# A helical minibinder on the strands of acetolactate synthase

The surface that the binder covers is a set of strands and their adjoining loops, with aromatic and aliphatic side chains flanked by charged ones. It belongs to acetolactate synthase from a Nitrososphaerales archaeon, and the sequence used may represent a single domain. The binder is a helical protein of 93 residues.

Target sequence: MAVTQISVFVENKPGRFAEISTRLERAKVKTLAFCIADAGDFGIIRLVVNRPELATKALKGFAESSIHVIATSITKKFSVSKIAVLLRSKKINIDYAYTSTKPIGGNPTLILRVDDIARTEKALKEKGAKVLVQEDLS

Starting binder sequence: HLTKEEADQIVDDVFDDLEYQVEEEGAVITPSEVVSIAASLFRESGGIVDGGNLLYRAHNLLKKATGDPRKVDDAMTKIVEAQARIRREIRAQ

Predicted structure:
């Protein structure tokens, strides 16, 4: 299964991220990558977790959505710049990117929001890059 | 002159009606229209409505309006950006 990103759309208030983090912890959900798209008083908390179905349940009451993203290993052969250049050569636009908080399978992981998941996976795999699936995040 | 409670009730009434139209009457609403409605409600209240509730209600309507999770995510991003822009404009006055 392709990797799931959970997006939580919030009005920023003191303790909002702590509330979200606490709910995930209580549900035994690990956050493997995150970023915050801050727009001042409002924001988007983006999460890649090991158990997205449990995370969705734990975040009931928030405006949260689930979409597929690319998760690919960062290695000597496939640095961030080399991945970006490869995708540019295939005319694949990267809407945004972020990285894992800790190595997954021994490597840092680049998370990519792209328009066409299947096409991007194919482009990366053809060059020998490792593309993670949701099961790799357990 | 609206109180926060009255403004929040107007938001809930608008979304209750739109959800009914989509679910029960087969009305079609686009993600762009949901974005516009949410932004207008936030602006017309002078930004006093609960922004989190507005996001929650818009999200629920979007899920009913489209089966495409990417379209929901994109529309919600636009609502977040619109609320933030409106709040900044209000503070600059």
């Amino acid at each position: 299964m392709a990797v799931t990103q959970i997006s939580v759309f919030v009005e920023n208030k003191p303790g909002r991220f702590a509330e979200i983090s606490t709910r995930l912890e209580r549900a035994k959900v690990k956050t493997l990558a995150f970023c915050i798209a801050d727009a001042g008083d409002f924001g988007i908390i983006r999460l890649v977790v090991n158990r997205p179905e449990l995370a969705t349940k734990a975040l009931k009451g928030f405006a949260e959505s689930s979409i597929h993203v690319i998760a690919t290993s960062i290695t000597k052969k496939f640095s961030v710049s080399k991945i970006a250049v490869l995708l540019r050569s295939k005319k694949i636009n990267i809407d945004y990117a972020y990285t894992s908080t800790k190595p997954i399978g021994g490597n840092p992981t680049l998370i990519l929001r792209v328009d066409d998941i299947a096409r991007t996976e194919k482009a990366l795999k053809e060059k020998g890059a490792k593309v993670l699936v949701q099961e790799d995040l357990s | 002159h609206l109180t926060k409670e009255e403004a929040d009730q107007i938001v809930d009434d608008v979304f209750d009606d739109l959800e009914y139209q989509v679910e029960e009457e087969g009305a079609v609403i686009t993600p762009s229209e949901v974005v516009s409605i949410a932004a207008s409600l936030f602006r017309e209240s002078g930004g006093i409505v609960d922004g989190g509730n507005l996001l929650y209600r818009a999200h629920n309507l979007l899920k009913k309006a489209t089966g495409d999770p990417r379209k929901v995510d994109d529309a919600m991003t636009k609502i977040v950006e619109a609320q933030a822009r409106i709040r900044r404009e209000i503070r600059a006055q």

Binder helices 3 and 4 supply most of the starting interface. Helix 3 meets target V10, E11 and the stretch from G61 to E64, while helix 4 runs from target R113 across F9, I44 and F42 to D41. The complexes, and every judgement of binding drawn from them, are computed rather than measured. Each variant is made from the best design so far, called the template, and compared with it.

1. In terms of predicted binding, L to A at position 55 is a large step backward from the template. Binder L55, in helix 3, packs against target V10. Alanine meets target F42 instead, and the binder shifts. New contacts form with target F9 and R46, but the backbone of binder G51 and G52 loses its hydrogen bonds to target E11, and binder F42 parts from target F42. The leucine's nonpolar bulk probably helps seat the helix.

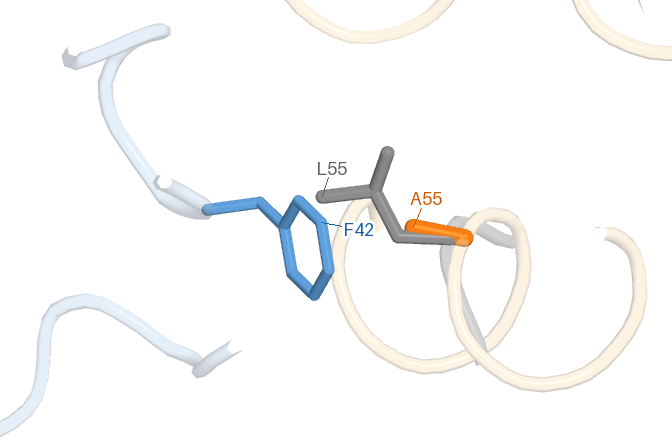
L to A at position 55 near target F42, with the old binder laid onto the new pose, the old side chain gray, the new one orange and target residues blue. These views use one predicted model apiece and draw its polar contacts as dashes; the text goes by what most predictions agree on, which may be fewer bonds.

2. Carrying E to Y at position 81, the binder is predicted to bind better than the template. The glutamate, in helix 4, has no stable contact with the target, whereas tyrosine rests against target A39. A broad ring suits a small nonpolar residue, and covering this one plausibly extends the interface. This variant becomes the template.

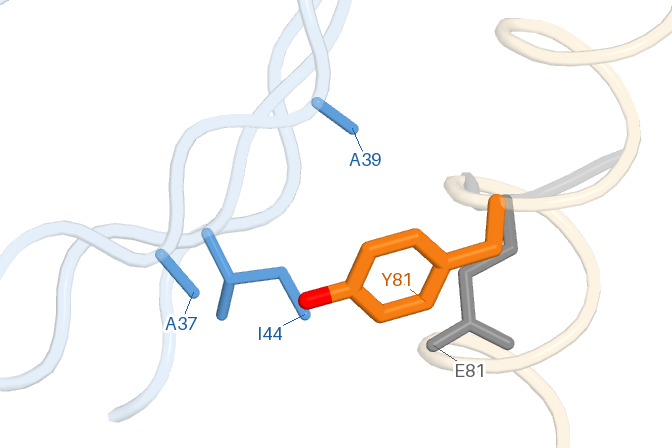
E to Y at position 81, with target A37, A39 and I44.

3. The binder is changed by L to H at position 55, and the computed result is impaired binding. Histidine keeps the contact with target V10, adds packing on F9 and hydrogen bonds to the F9 backbone. However, binder G52 loses its bond to target E11, and binder Y56 leaves target F62. A flat, polar ring seems a poorer fit here than leucine, despite its extra contacts.

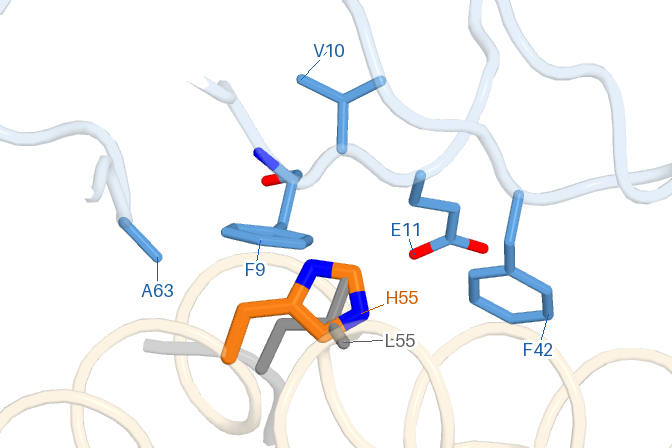
L to H at position 55, with target F9, V10, E11, F42 and A63.

4. What G to E at position 51 produces is much weaker predicted binding. Binder G51, early in helix 3, hydrogen bonds through its backbone to target E11. Glutamate lies against target F42 but brings negative charge close to target D41, and the backbone bonds to E11 from positions 51 and 52 disappear. Added bulk and repulsion may both prevent the close approach that glycine allows.

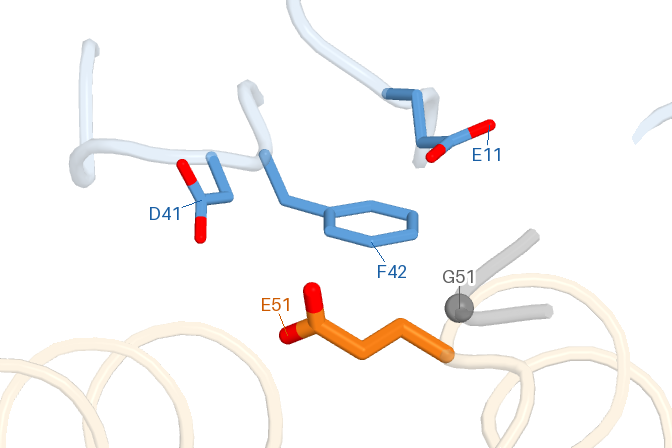
G to E at position 51, with target E11, D41 and F42.

5. Against the template, the variant with Y to K at position 56 and D to A at position 74 roughly ties on predicted affinity. In helix 3, the tyrosine's packing on target G61 and F62 gives way to a lysine hydrogen bond with the G61 backbone. In helix 4, alanine forfeits the salt bridge to target R113. Either the effects are small or they offset each other, and neither replacement is kept.

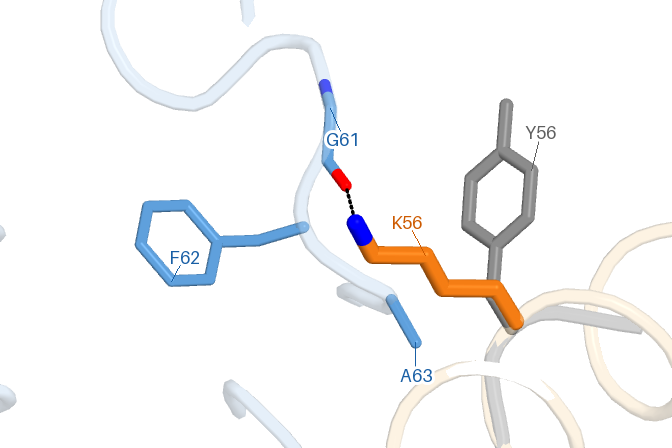
Y to K at position 56, with target G61, F62 and A63.

6. In terms of modelled binding, Q to L at position 83 improves on the template. Both side chains reach from helix 4 to target F42, but leucine offers the ring a wholly nonpolar partner, which probably explains the gain. Binder L55 now touches that ring too. The bond from binder G52 to target E11 is lost, so it appears dispensable. L83 is carried forward alongside Y81.

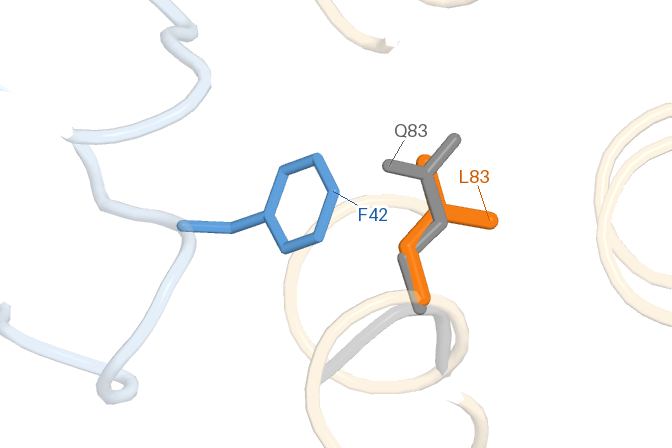
Q to L at position 83, with target F42.

7. With E to D at position 19, the binder is expected to bind much like the template. This position lies in helix 1, and neither acid makes a lasting contact with the target. Shortening the side chain while keeping its charge gives the interface little to respond to, and the template retains E19.

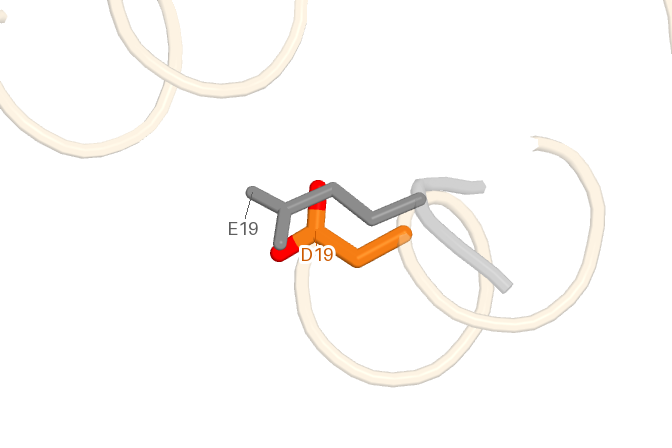
E to D at position 19, with no target residue near enough to be drawn.

8. The replacement T to E at position 77 has essentially no net effect on predicted binding. Glutamate preserves the threonine's packing from helix 4 onto target I44 and adds a salt bridge to target R46. The cost of drawing charged groups out of water may cancel the attraction between them. T77 stays.

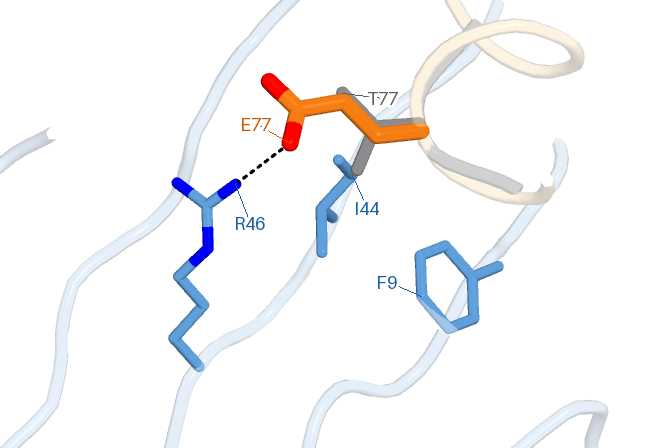
T to E at position 77, with target F9, I44 and R46.

9. Together, L to H at position 55 and R to M at position 88 produce weaker computed binding. Binder L55 now touches target V10 and F42, while histidine touches F9 and V10 and leaves F42. In helix 4, R88 only grazes target A39, and methionine finds no regular partner. The earlier result for histidine alone makes it the likelier cause, although this variant does not separate the replacements.

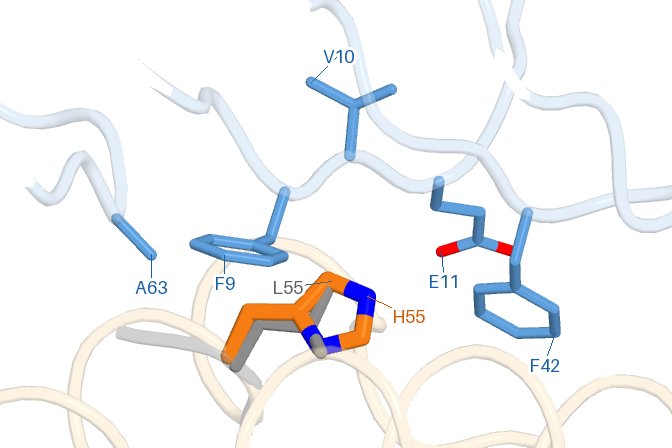
L to H at position 55, with target F9, V10, E11, F42 and A63.

10. Against the template, the variant with H to A at position 59 and D to N at position 74 wins on predicted affinity. Alanine, in helix 3, still touches target A63 but gives up the histidine's packing and backbone hydrogen bond with target E64. Binder K63 takes over, forming a salt bridge with E64 and bonding to its backbone. Asparagine holds target R113 by a hydrogen bond in place of a salt bridge, and binder R70 loses a bond to the backbone of target D115. The smaller residue at 59 may make room for the lysine, but the credit belongs to the pair, and both enter the template.

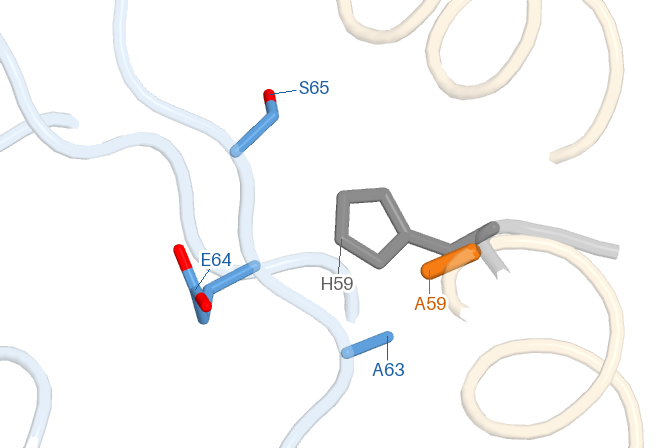
H to A at position 59, with target A63, E64 and S65.

11. In terms of predicted binding, L to R at position 55 is a step backward. The leucine by now sits against target F9, V10 and F42. Arginine retains these partners, reaches E11 and bonds to the F9 backbone, but binder G51 loses its hydrogen bond to target E11. As with histidine, extra contacts do not seem to compensate for placing a polar group among nonpolar neighbours.

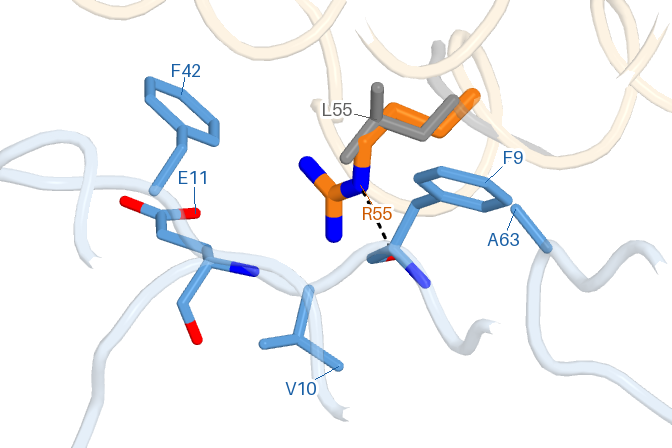
L to R at position 55, with target F9, V10, E11, F42 and A63.

12. Carrying D to F at position 73, the binder is modelled as binding worse than the template. The aspartate, in helix 4, hydrogen bonds to target S7 and S65, forms a salt bridge with R113 and touches I67. Phenylalanine merely packs against S7 and I67. Nearby, binder R70 loses its bond to the backbone of target V114, and binder N74 its bond to R113. The carboxylate appears to organize a polar network that a ring cannot sustain.

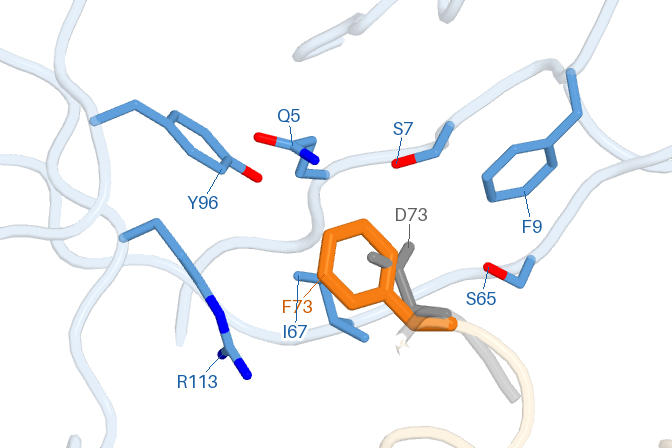
D to F at position 73, with target Q5, S7, F9, S65, I67, Y96 and R113.

13. The binder is changed by D to E at position 50 and N to L at position 74, and a large impairment of binding is predicted. Loop residue D50 lies near the like charge of target E11, whereas glutamate has no settled contact. Leucine cannot hydrogen bond to target R113 and scarcely reaches it. The binder shifts, bringing its V11 and F15 onto target F42 and F9, while binder F42, G51 and L55 lose their respective contacts with target F42, E11 and F9. The local changes do not establish which replacement drives the move.

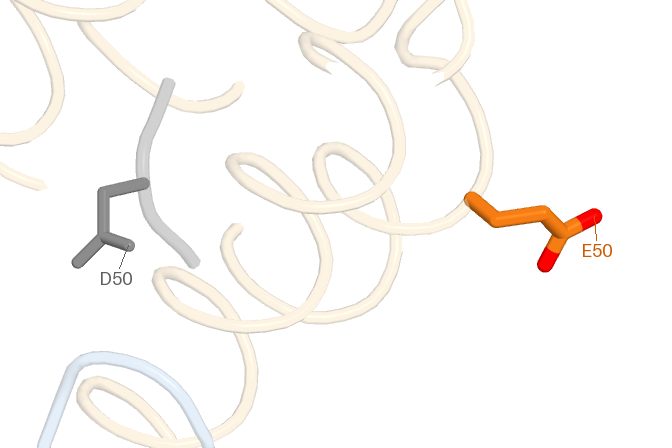
D to E at position 50, with the old binder laid onto the new pose and no target residue near enough to be drawn.

14. What K to Y at position 63 produces is almost unaltered binding in the prediction. The lysine's salt bridge, backbone hydrogen bond and packing with target E64 vanish. Tyrosine lies against target S65 instead, as does binder D73. This part of helix 3 seems able to do without the charge pair, though the template keeps K63.

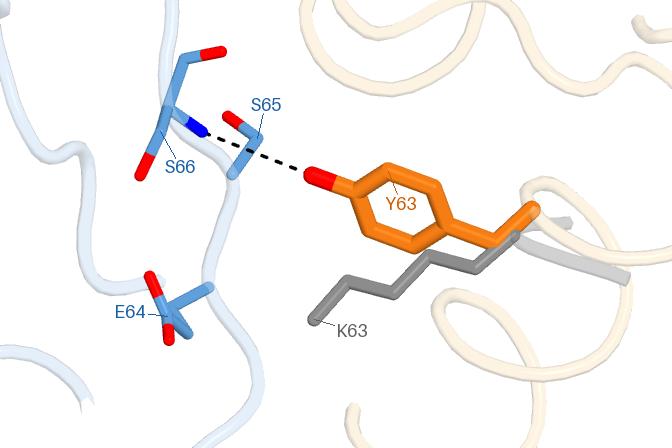
K to Y at position 63, with target E64, S65 and S66.

15. The variant with E to Q at position 33 and Y to F at position 81 is about level with the template on expected affinity. Position 33, in helix 2, has no consistent target contact with either side chain. Phenylalanine covers target A39 as tyrosine does, suggesting that the ring matters more than its hydroxyl. Neither replacement is adopted.

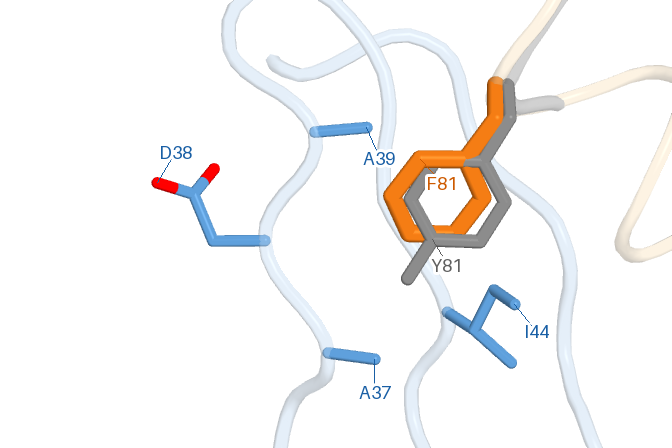
Y to F at position 81, with target A37, D38, A39 and I44.

16. In terms of computed binding, Y to F at position 56 with R to A at position 87 is neither a gain nor a loss. Phenylalanine preserves the packing on target G61 and F62. Alanine, in helix 4, still touches target D41 but surrenders the arginine's salt bridges to E11 and D41 and its contact with F42. Binder R88 gains a hydrogen bond to the backbone of target A39, which may partly compensate. The template is unchanged.

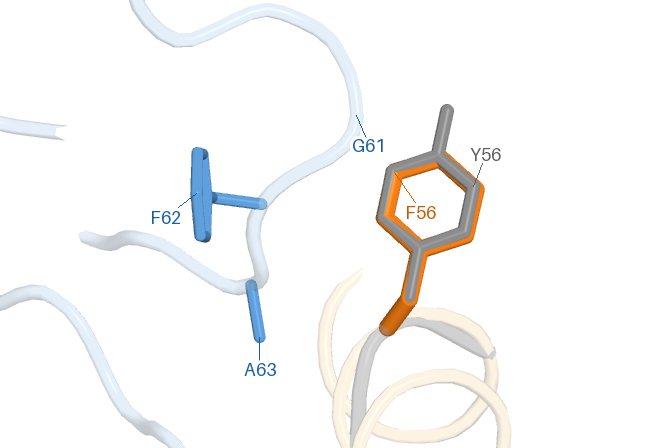
Y to F at position 56, with target G61, F62 and A63.

17. Carrying M to L at position 76, the binder is predicted to bind about as well as the template. Either side chain packs from helix 4 against target F9. The ring apparently accepts a flexible or a branched nonpolar partner of this size, and M76 remains.

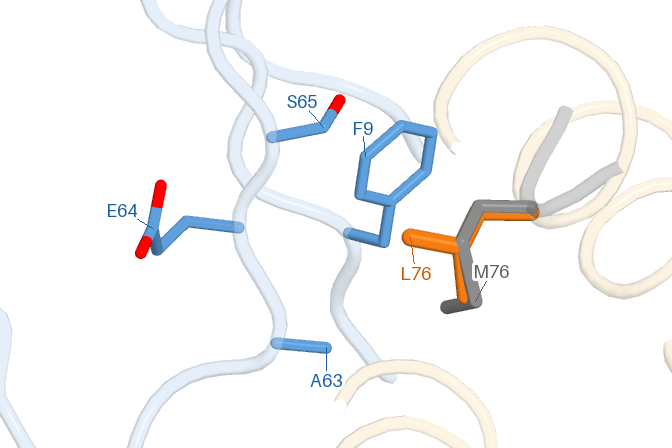
M to L at position 76, with target F9, A63, E64 and S65.

18. The replacement F to M at position 42 has no appreciable effect on modelled binding. Methionine takes over the contact from binder helix 2 to target F42, and binder G52 regains its backbone bond to target E11. Nonpolar cover seems sufficient here without ring-to-ring contact. The template keeps its phenylalanine.

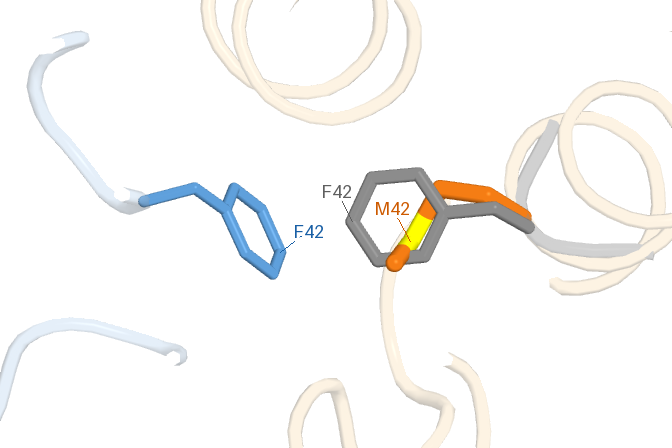
F to M at binder position 42, with target F42.

19. What K to V at position 63 produces is essentially unchanged predicted binding. The short valine loses all of the lysine's interactions with target E64 and finds no steady substitute. Like the tyrosine variant, it suggests that this salt bridge contributes little, and so casts doubt on the lysine as the source of the gain in variant 10. Valine is not retained.

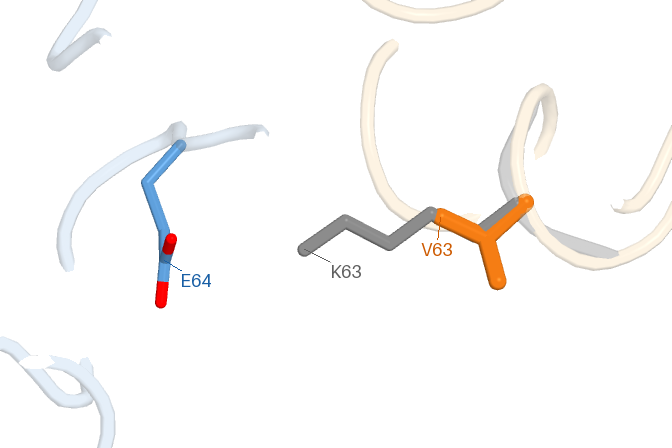
K to V at position 63, with target E64.

The best design overall is variant 10, which combines H to A at position 59, D to N at position 74, E to Y at position 81 and Q to L at position 83. It is predicted to bind far better than the starting design, and its interface is modelled with confidence.

Final binder sequence: HLTKEEADQIVDDVFDDLEYQVEEEGAVITPSEVVSIAASLFRESGGIVDGGNLLYRAANLLKKATGDPRKVDNAMTKIVYALARIRREIRAQ

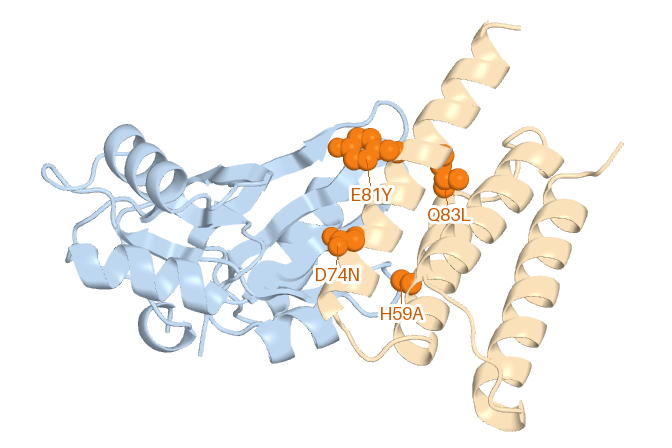
The whole final complex, with the target pale blue, the binder pale orange and the side chains that differ from the start shown as orange spheres.

The predictions favor nonpolar cover for target F9, V10, F42, I44 and A39. At the centre, leucine at binder position 55 outperforms smaller, polar and charged alternatives. Leucine at 83 suits target F42, and an aromatic ring at 81 suits target A39. Methionine or leucine serves at 76, and phenylalanine or methionine at 42. Binder V80 and A84 also lie on this surface, though no variant tests them.

Around that core, the predictions favor glycine at binder position 51, with its backbone bonded to target E11, and aspartate at 73, facing target S7, S65 and R113. Alanine at 59 and asparagine at 74 are favored as a pair. Salt bridges from positions 63 and 77 show no clear benefit, and the one variant lacking those from 87 fares about the same. The predictions argue against shrinking L55 or making it polar, putting an acidic side chain at 51 beside target D41, replacing D73 with a nonpolar ring, and combining glutamate at 50 with leucine at 74.